Reading a minibinder's interface with a streptococcal Ig domain

The binder covers a surface made mostly of loops on its target, an Ig domain-containing protein from Streptococcaceae. Small side chains of alanine, threonine and proline lie there beside acidic ones, and strands border the patch.

Target sequence: MITADDATVTEKAPISPIPVTVTDEDDDTIAIDPNDVTGLPDGLAYNPATEAIEGTPTVSDWGTTEESRDFPVEIKATDGAGNEATKTITITVQRDTDGDGDPDVTDPDDDGIKDEDDKNPKTDT

Starting binder, 85 residues: MIIITINAGSVPADDELREDARIMLERRYLRKFPDADELPFEVFRDGNTLIVRSPDEEDADFFYRVAQIFVRAFGLESATMRIEN

Predicted complex (target, then binder):
């Protein structure tokens, strides 16, 4: 069973890691390869040690009035017999034009207050 | 005592790789044993290898299987296990 939830994150800031795990009662060797997590926004990657999507997302081509973008992310897990399970989640990236850690939709007329609790997640091994 | 030797091959066995192995073992151990209040293993570097040591010989198959997952996921060369008395 693949366990992962939809998430909303802000561009140009390290995200809170998005947990993505797989379990199988009959096969504890089941795992998710980083290359089997597809559709991620640029800057995000799956870390198999922490079992989470990590990184700093960016979007280079925002439309003029676009404030967020949904990314359908497909997660595939294969057991030792070659059987596959899949799950799709939606990662919503909120636009942050000035890179202050707050999405534009929460502070359209002022600079946002930077998030002092930002973490520097492990990106790739 | 379980001794697992992970040969990193062409991948450097640096502290980042050691920590990734430690994290993978911790997470999978607590998933399998959710009531555990301690982790019965350690991971350290020895040349271009990582060594997993554990006194928990009852669970040798678990430690070996996680090492095999780690080798595959990180593109390493091999993992071997011995039991040391």
């Amino acid at each position: 069973m693949i366990t992962a939830d939809d998430a909303t994150v802000t561009e140009k800031a390290p995200i809170s890691p998005i947990p993505v795990t797989v379990t199988d009662e009959d096969d504890d060797t089941i795992a998710i390869d980083p290359n089997d997590v597809t559709g991620l926004p640029d800057g995000l990657a799956y870390n198999p040690a922490t079992e989470a999507i990590e990184g700093t997302p960016t979007v280079s081509d925002w439309g003029t009035t676009e404030e967020s973008r949904d990314f359908p992310v497909e997660i595939k897990a294969t057991d030792g017999a070659g059987n596959e399970a899949t799950k799709t989640i939606t990662i919503t990236v909120q636009r942050d034009t000035d890179g202050d850690g707050d999405p534009d939709v929460t502070d359209p007329d002022d600079d946002g207050i930077k998030d002092e609790d930002d973490k520097n997640p492990k990106t790739d091994t | 005592m379980i001794i697992i030797t992970i040969n990193a091959g062409s991948v450097p066995a640096d502290d980042e790789l050691r920590e990734d192995a430690r994290i993978m073992l911790e997470r999978r151990y607590l998933r399998k044993f959710p009531d555990a209040d301690e982790l019965p293993f350690e991971v350290f570097r020895d040349g271009n290898t990582l060594i997993v040591r554990s006194p928990d010989e009852e669970d040798a198959d678990f430690f070996y299987r996680v090492a095999q997952i780690f080798v595959r996921a990180f593109g390493l060369e091999s993992a071997t296990m011995r039991i040391e008395n």

Helix 1 of the binder lies against target loop residues P48, A49 and T50 and reaches the target's E51, D28 and I30. Helix 2 meets the target's D28, T29, P48 and A49. Every structure and every effect on binding described here is computed, not measured. Each candidate makes one mutation in the running best, which at first is the starting binder.

What does R31Y, in binder helix 1, do to the design?

Result: Predicted binding is greatly reduced. The arginine forms a salt bridge with target E51, whereas the tyrosine candidate cannot be placed reliably on the target. A neutral ring is probably a poor substitute for a positive charge beside this glutamate.

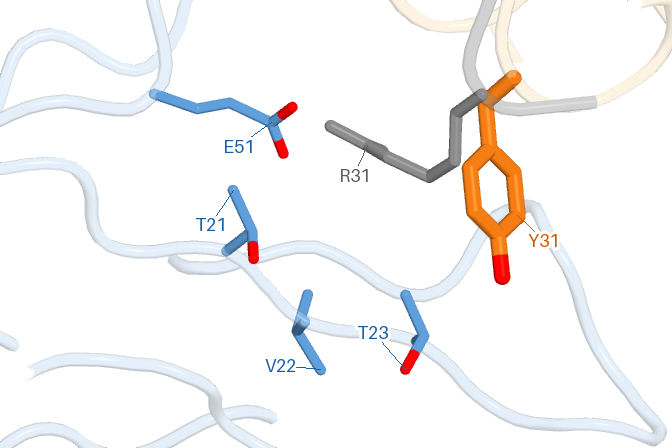
R31Y near target T21, T23 and E51, with the old side chain in gray, the new one in orange and target residues in blue. Each close-up shows one of several predicted models, with close polar atoms joined by dashes; the text goes by what most predictions agree on, which may be fewer bonds.

How does I23N, earlier in the same helix, fare?

Result: It comes out behind in the prediction. Isoleucine rests against target A49 and T50, and with asparagine the position of the binder becomes uncertain. The methyl groups of those target residues likely suit a hydrocarbon neighbour better than an amide.

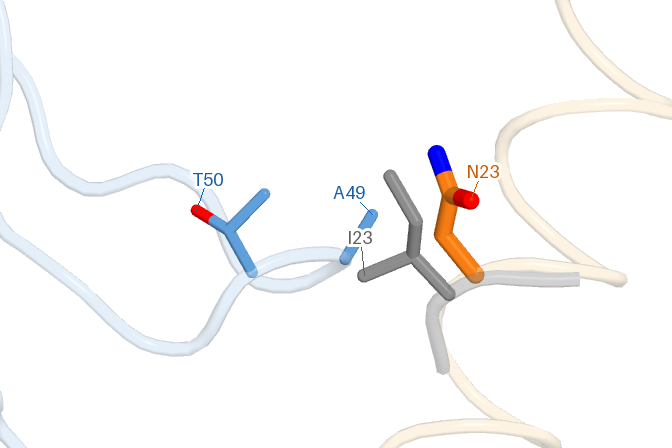
I23N beside target A49 and T50.

In binder helix 2, what follows from F74N?

Result: The mutation is computed to be unfavorable. Phenylalanine covers target P48 and A49, while asparagine yields no dependable model of the complex. Aromatic rings pack well against proline, and a short polar side chain presumably cannot supply that surface.

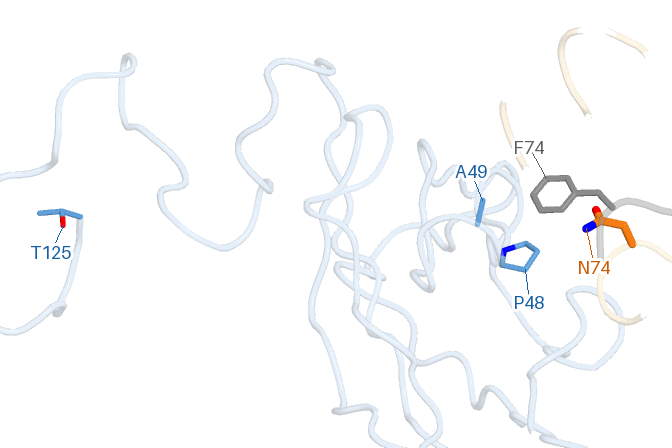
F74N with target P48 and A49.

What happens with R27P in binder helix 1?

Result: This candidate falls far behind in the prediction. The arginine lies against target T50, hydrogen-bonds to its backbone and pairs with the charge of target E51. With proline, no bound arrangement is trustworthy. Proline both removes the charged side chain and tends to disrupt a helix, and either effect could contribute.

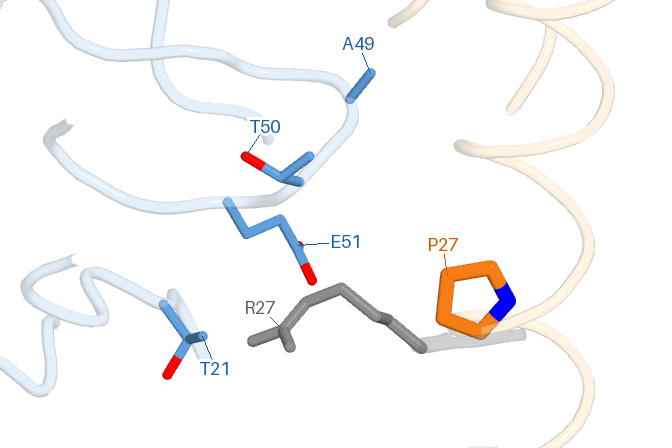
R27P near target A49, T50 and E51.

How does I69L, in binder helix 2, compare with the running best?

Result: Predicted binding is improved, and I69L is carried forward. Isoleucine touches target T29, while leucine settles against target A31. Moving the branch point one carbon outward may fit this loop better, and leucine generally favors helices. The gain comes even though binder R27 loses its hydrogen bond to the backbone of target T50.

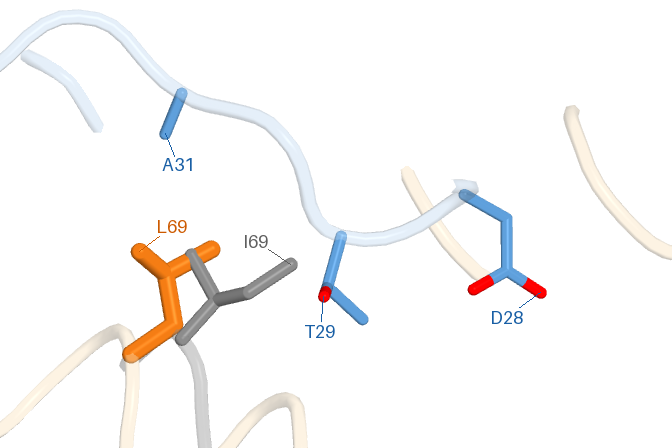
I69L beside target D28, T29 and A31.

With binder L69 in place, what is the effect of F74I in helix 2?

Result: Predicted binding is reduced. Phenylalanine spans target P48 and A49, but isoleucine reaches only P48. Being hydrophobic is apparently not enough here, and the breadth of the ring may matter.

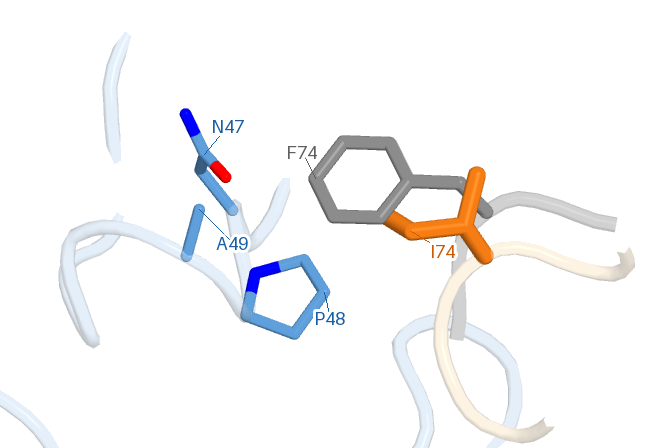
F74I with target N47, P48 and A49.

What does D20I do in binder helix 1?

Result: It is computed to be strongly unfavorable. Aspartate sits against target A49, and the isoleucine candidate has no well-defined placement. A nonpolar side chain might seem a natural partner for alanine, so this contact does not explain the loss.

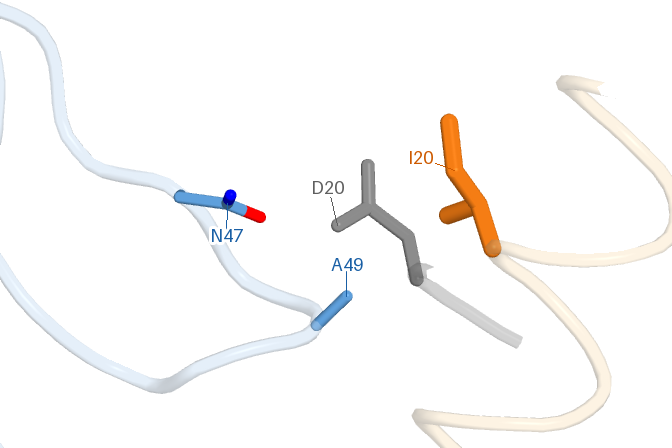
D20I near target N47 and A49.

And D20P, at the same position?

Result: The candidate comes out behind the running best in the prediction. Where aspartate lies against target A49, proline only grazes it. Looser packing or strain in the helix could account for the difference.

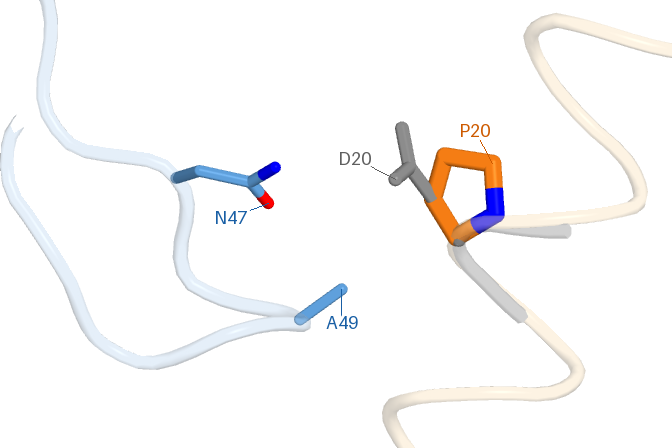
D20P near target N47 and A49.

How does the design respond to R28L in binder helix 1?

Result: Predicted binding drops sharply. In the running best, this arginine hydrogen-bonds to the backbone of target I30 and forms a salt bridge with target E51. Leucine's side chain can do neither, which is a likely reason that the candidate finds no convincing fit.

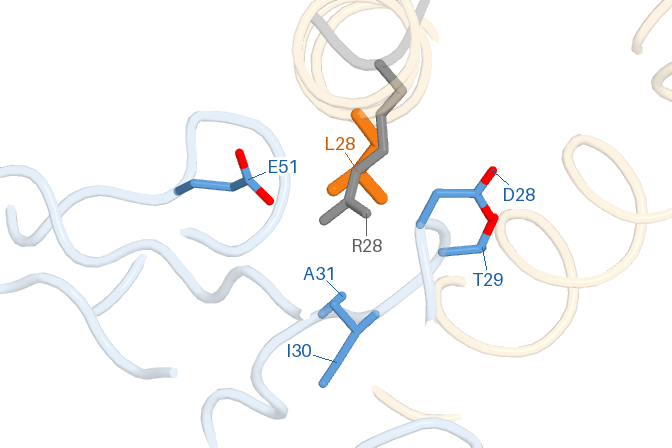
R28L with target D28, I30 and E51.

What comes of F74Y, which adds a hydroxyl to the ring in binder helix 2?

Result: It is computed to be unfavorable. Tyrosine keeps the contact with target P48 and hydrogen-bonds to target N47, but gives up target A49. Elsewhere, binder I23 gains contact with target A49, and binder R27 regains its bond to the backbone of target T50. These additions do not explain the outcome, and they show that a new hydrogen bond need not be a net gain.

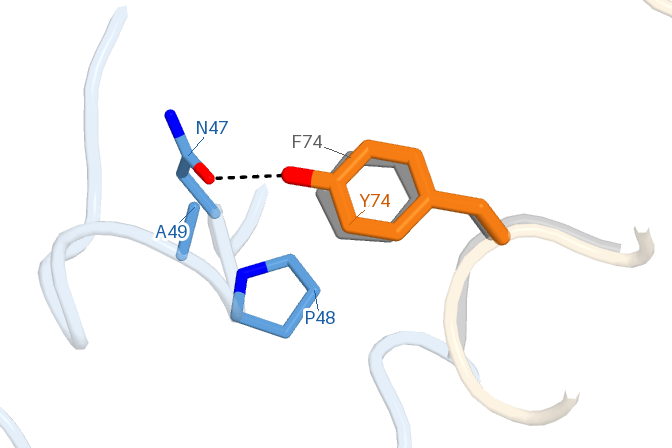
F74Y beside target N47, P48 and A49.

One residue earlier in that helix, how does A73L fare?

Result: It comes out ahead in the prediction and joins I69L in the running best. Alanine touches only target P48, whereas leucine keeps that contact and extends to target A31 and D33. The longer side chain seems to fill space between the target's loops. Binder R28 also gains a hydrogen bond to the backbone of target D28.

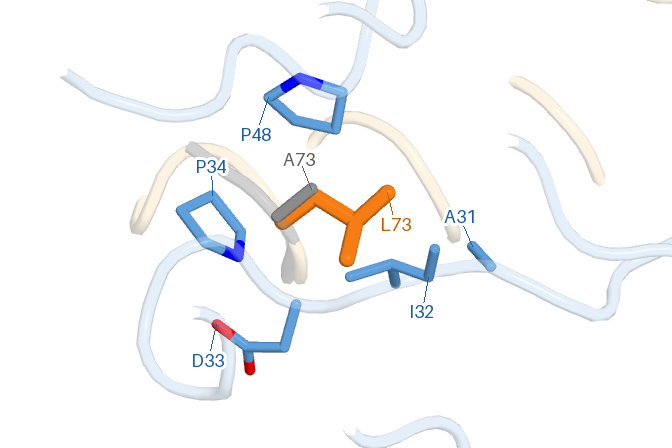
A73L among target A31, D33 and P48.

What is the effect of V66Q, also in binder helix 2?

Result: The mutation is computed to be favorable and is kept. Valine has no consistent contact with the target, but glutamine hydrogen-bonds to both the backbone and the side chain of target D28. Its length and its amide probably let it engage a polar site that valine cannot. Binder K32 and F62 also come to rest against target D28, while binder M24 loses contact with target P48.

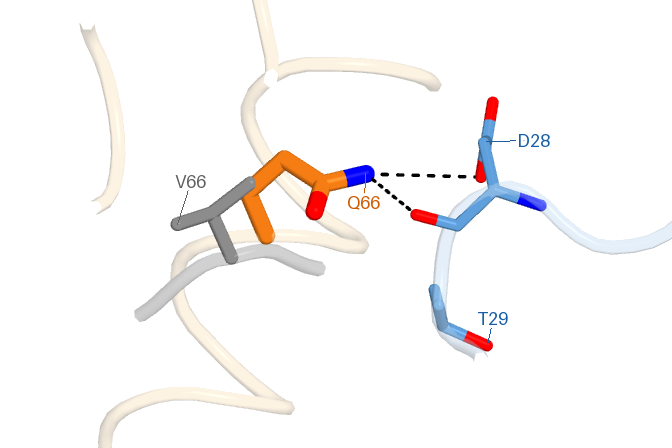
V66Q beside target D28 and T29.

On this running best, what does D20F do in binder helix 1?

Result: Predicted binding is greatly reduced. Phenylalanine touches target A49 as aspartate does, but other contacts suffer. Binder R27 no longer packs against target E51, binder K32 no longer packs against target D28, and binder Q66 loses its bond to that aspartate's side chain. The bulky ring may shift the binder enough to loosen distant contacts.

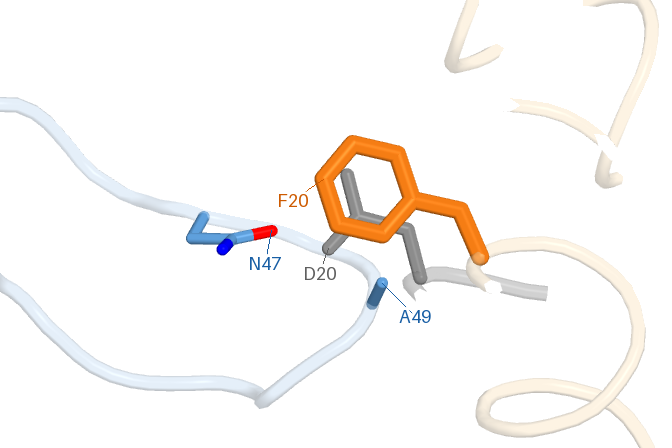
D20F near target N47 and A49.

How does R27Q, in binder helix 1, compare?

Result: It comes out behind in the prediction. Here the arginine lies against target T50 and E51, bonds to the T50 backbone and forms a salt bridge with E51. Glutamine still touches T50 and hydrogen-bonds to E51 and to the backbone of target A49. A neutral amide seems unable to replace the charge pairing in full.

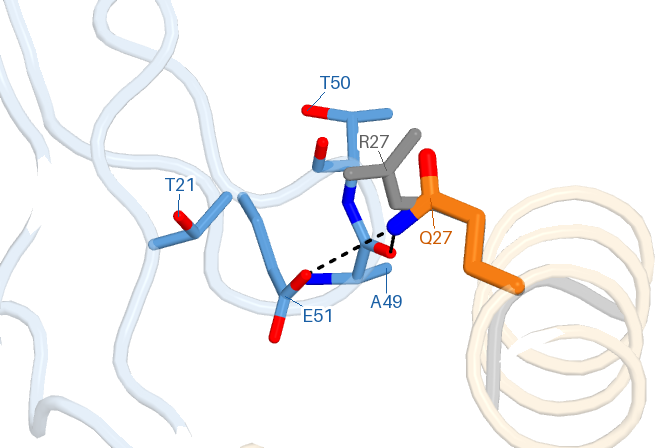
R27Q with target A49, T50 and E51.

What does R28L do in helix 1 now that the binder also carries L73 and Q66?

Result: Again it is computed to be strongly unfavorable. The arginine now bonds to the backbones of target D28 and I30 while pairing with target E51, and with leucine the binding arrangement is once more uncertain. The added helix 2 contacts apparently cannot compensate.

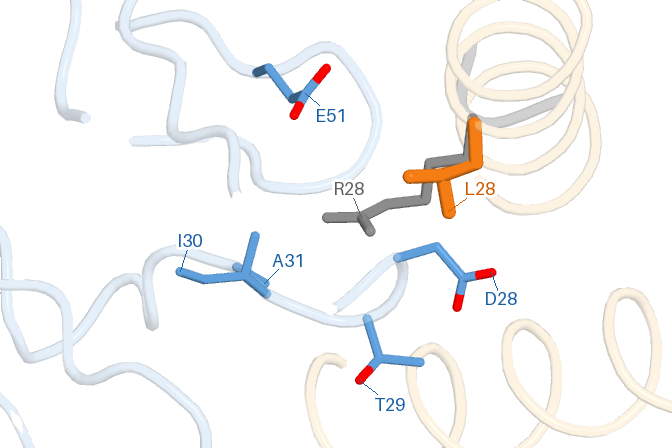
R28L, with the variant laid onto the earlier design's pose, near target D28, I30 and E51.

And how does F74Y, in binder helix 2, fare in this setting?

Result: Predicted binding is essentially unchanged, and the running best keeps phenylalanine. As before, tyrosine holds target P48 and trades contact with target A49 for a hydrogen bond to target N47. Binder L73 or Q66 may make the trade easier to tolerate, but tyrosine's own contacts do not explain why the earlier penalty disappears.

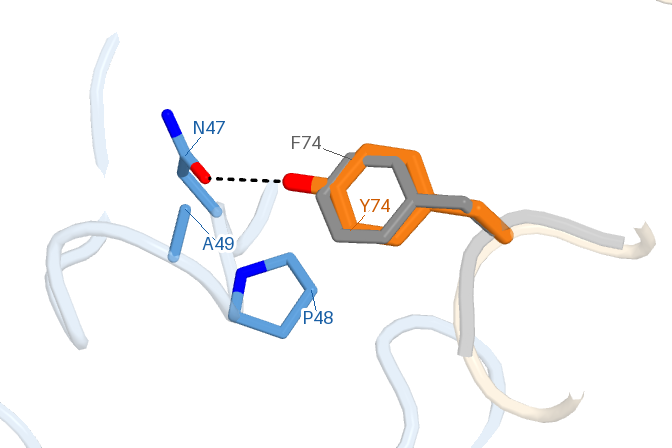
F74Y with target N47, P48 and A49.

The best design overall carries V66Q, I69L and A73L, all in helix 2. It comes out far ahead of the starting binder in the prediction, and its interface is modelled with confidence.

Final sequence: MIIITINAGSVPADDELREDARIMLERRYLRKFPDADELPFEVFRDGNTLIVRSPDEEDADFFYRQAQLFVRLFGLESATMRIEN

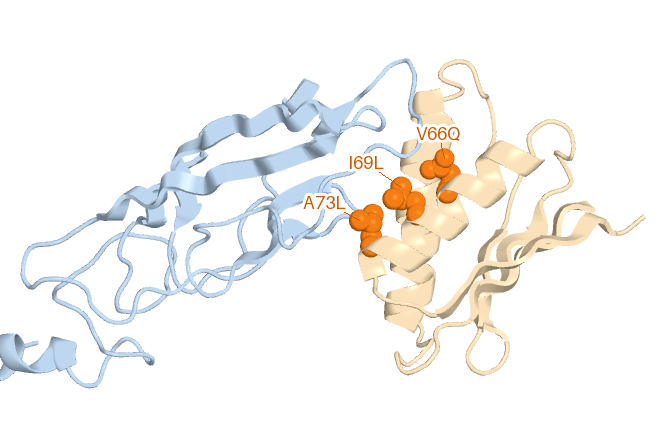
The whole final complex, with the target in pale blue, the binder in pale orange and the side chains of V66Q, I69L and A73L as orange spheres.

Against this target, the predictions favor positive charges and hydrogen-bond donors facing the acidic residues and exposed loop backbone. Arginines at binder positions 27, 28 and 31 gather around target E51, and every replacement tried for them is unfavorable. At target D28, the predictions favor glutamine at binder position 66. Binder K32 and R65 form salt bridges there too, although no candidate tests them.

Over the target's small loop residues, the predictions favor nonpolar side chains of the appropriate shape: isoleucine at binder position 23 against target T50, leucine at 69 against target T29 and A31, and leucine at 73 between target A31, D33 and P48. Binder position 74 does best with an aromatic ring over target P48, with tyrosine at most matching phenylalanine.

The predictions argue against asparagine at binder positions 23 and 74, isoleucine at 74, and proline at 20 or 27 in helix 1. They also favor keeping the small, acidic D20 of the binder, where larger hydrophobic side chains are especially costly even though its partner on the target is an alanine.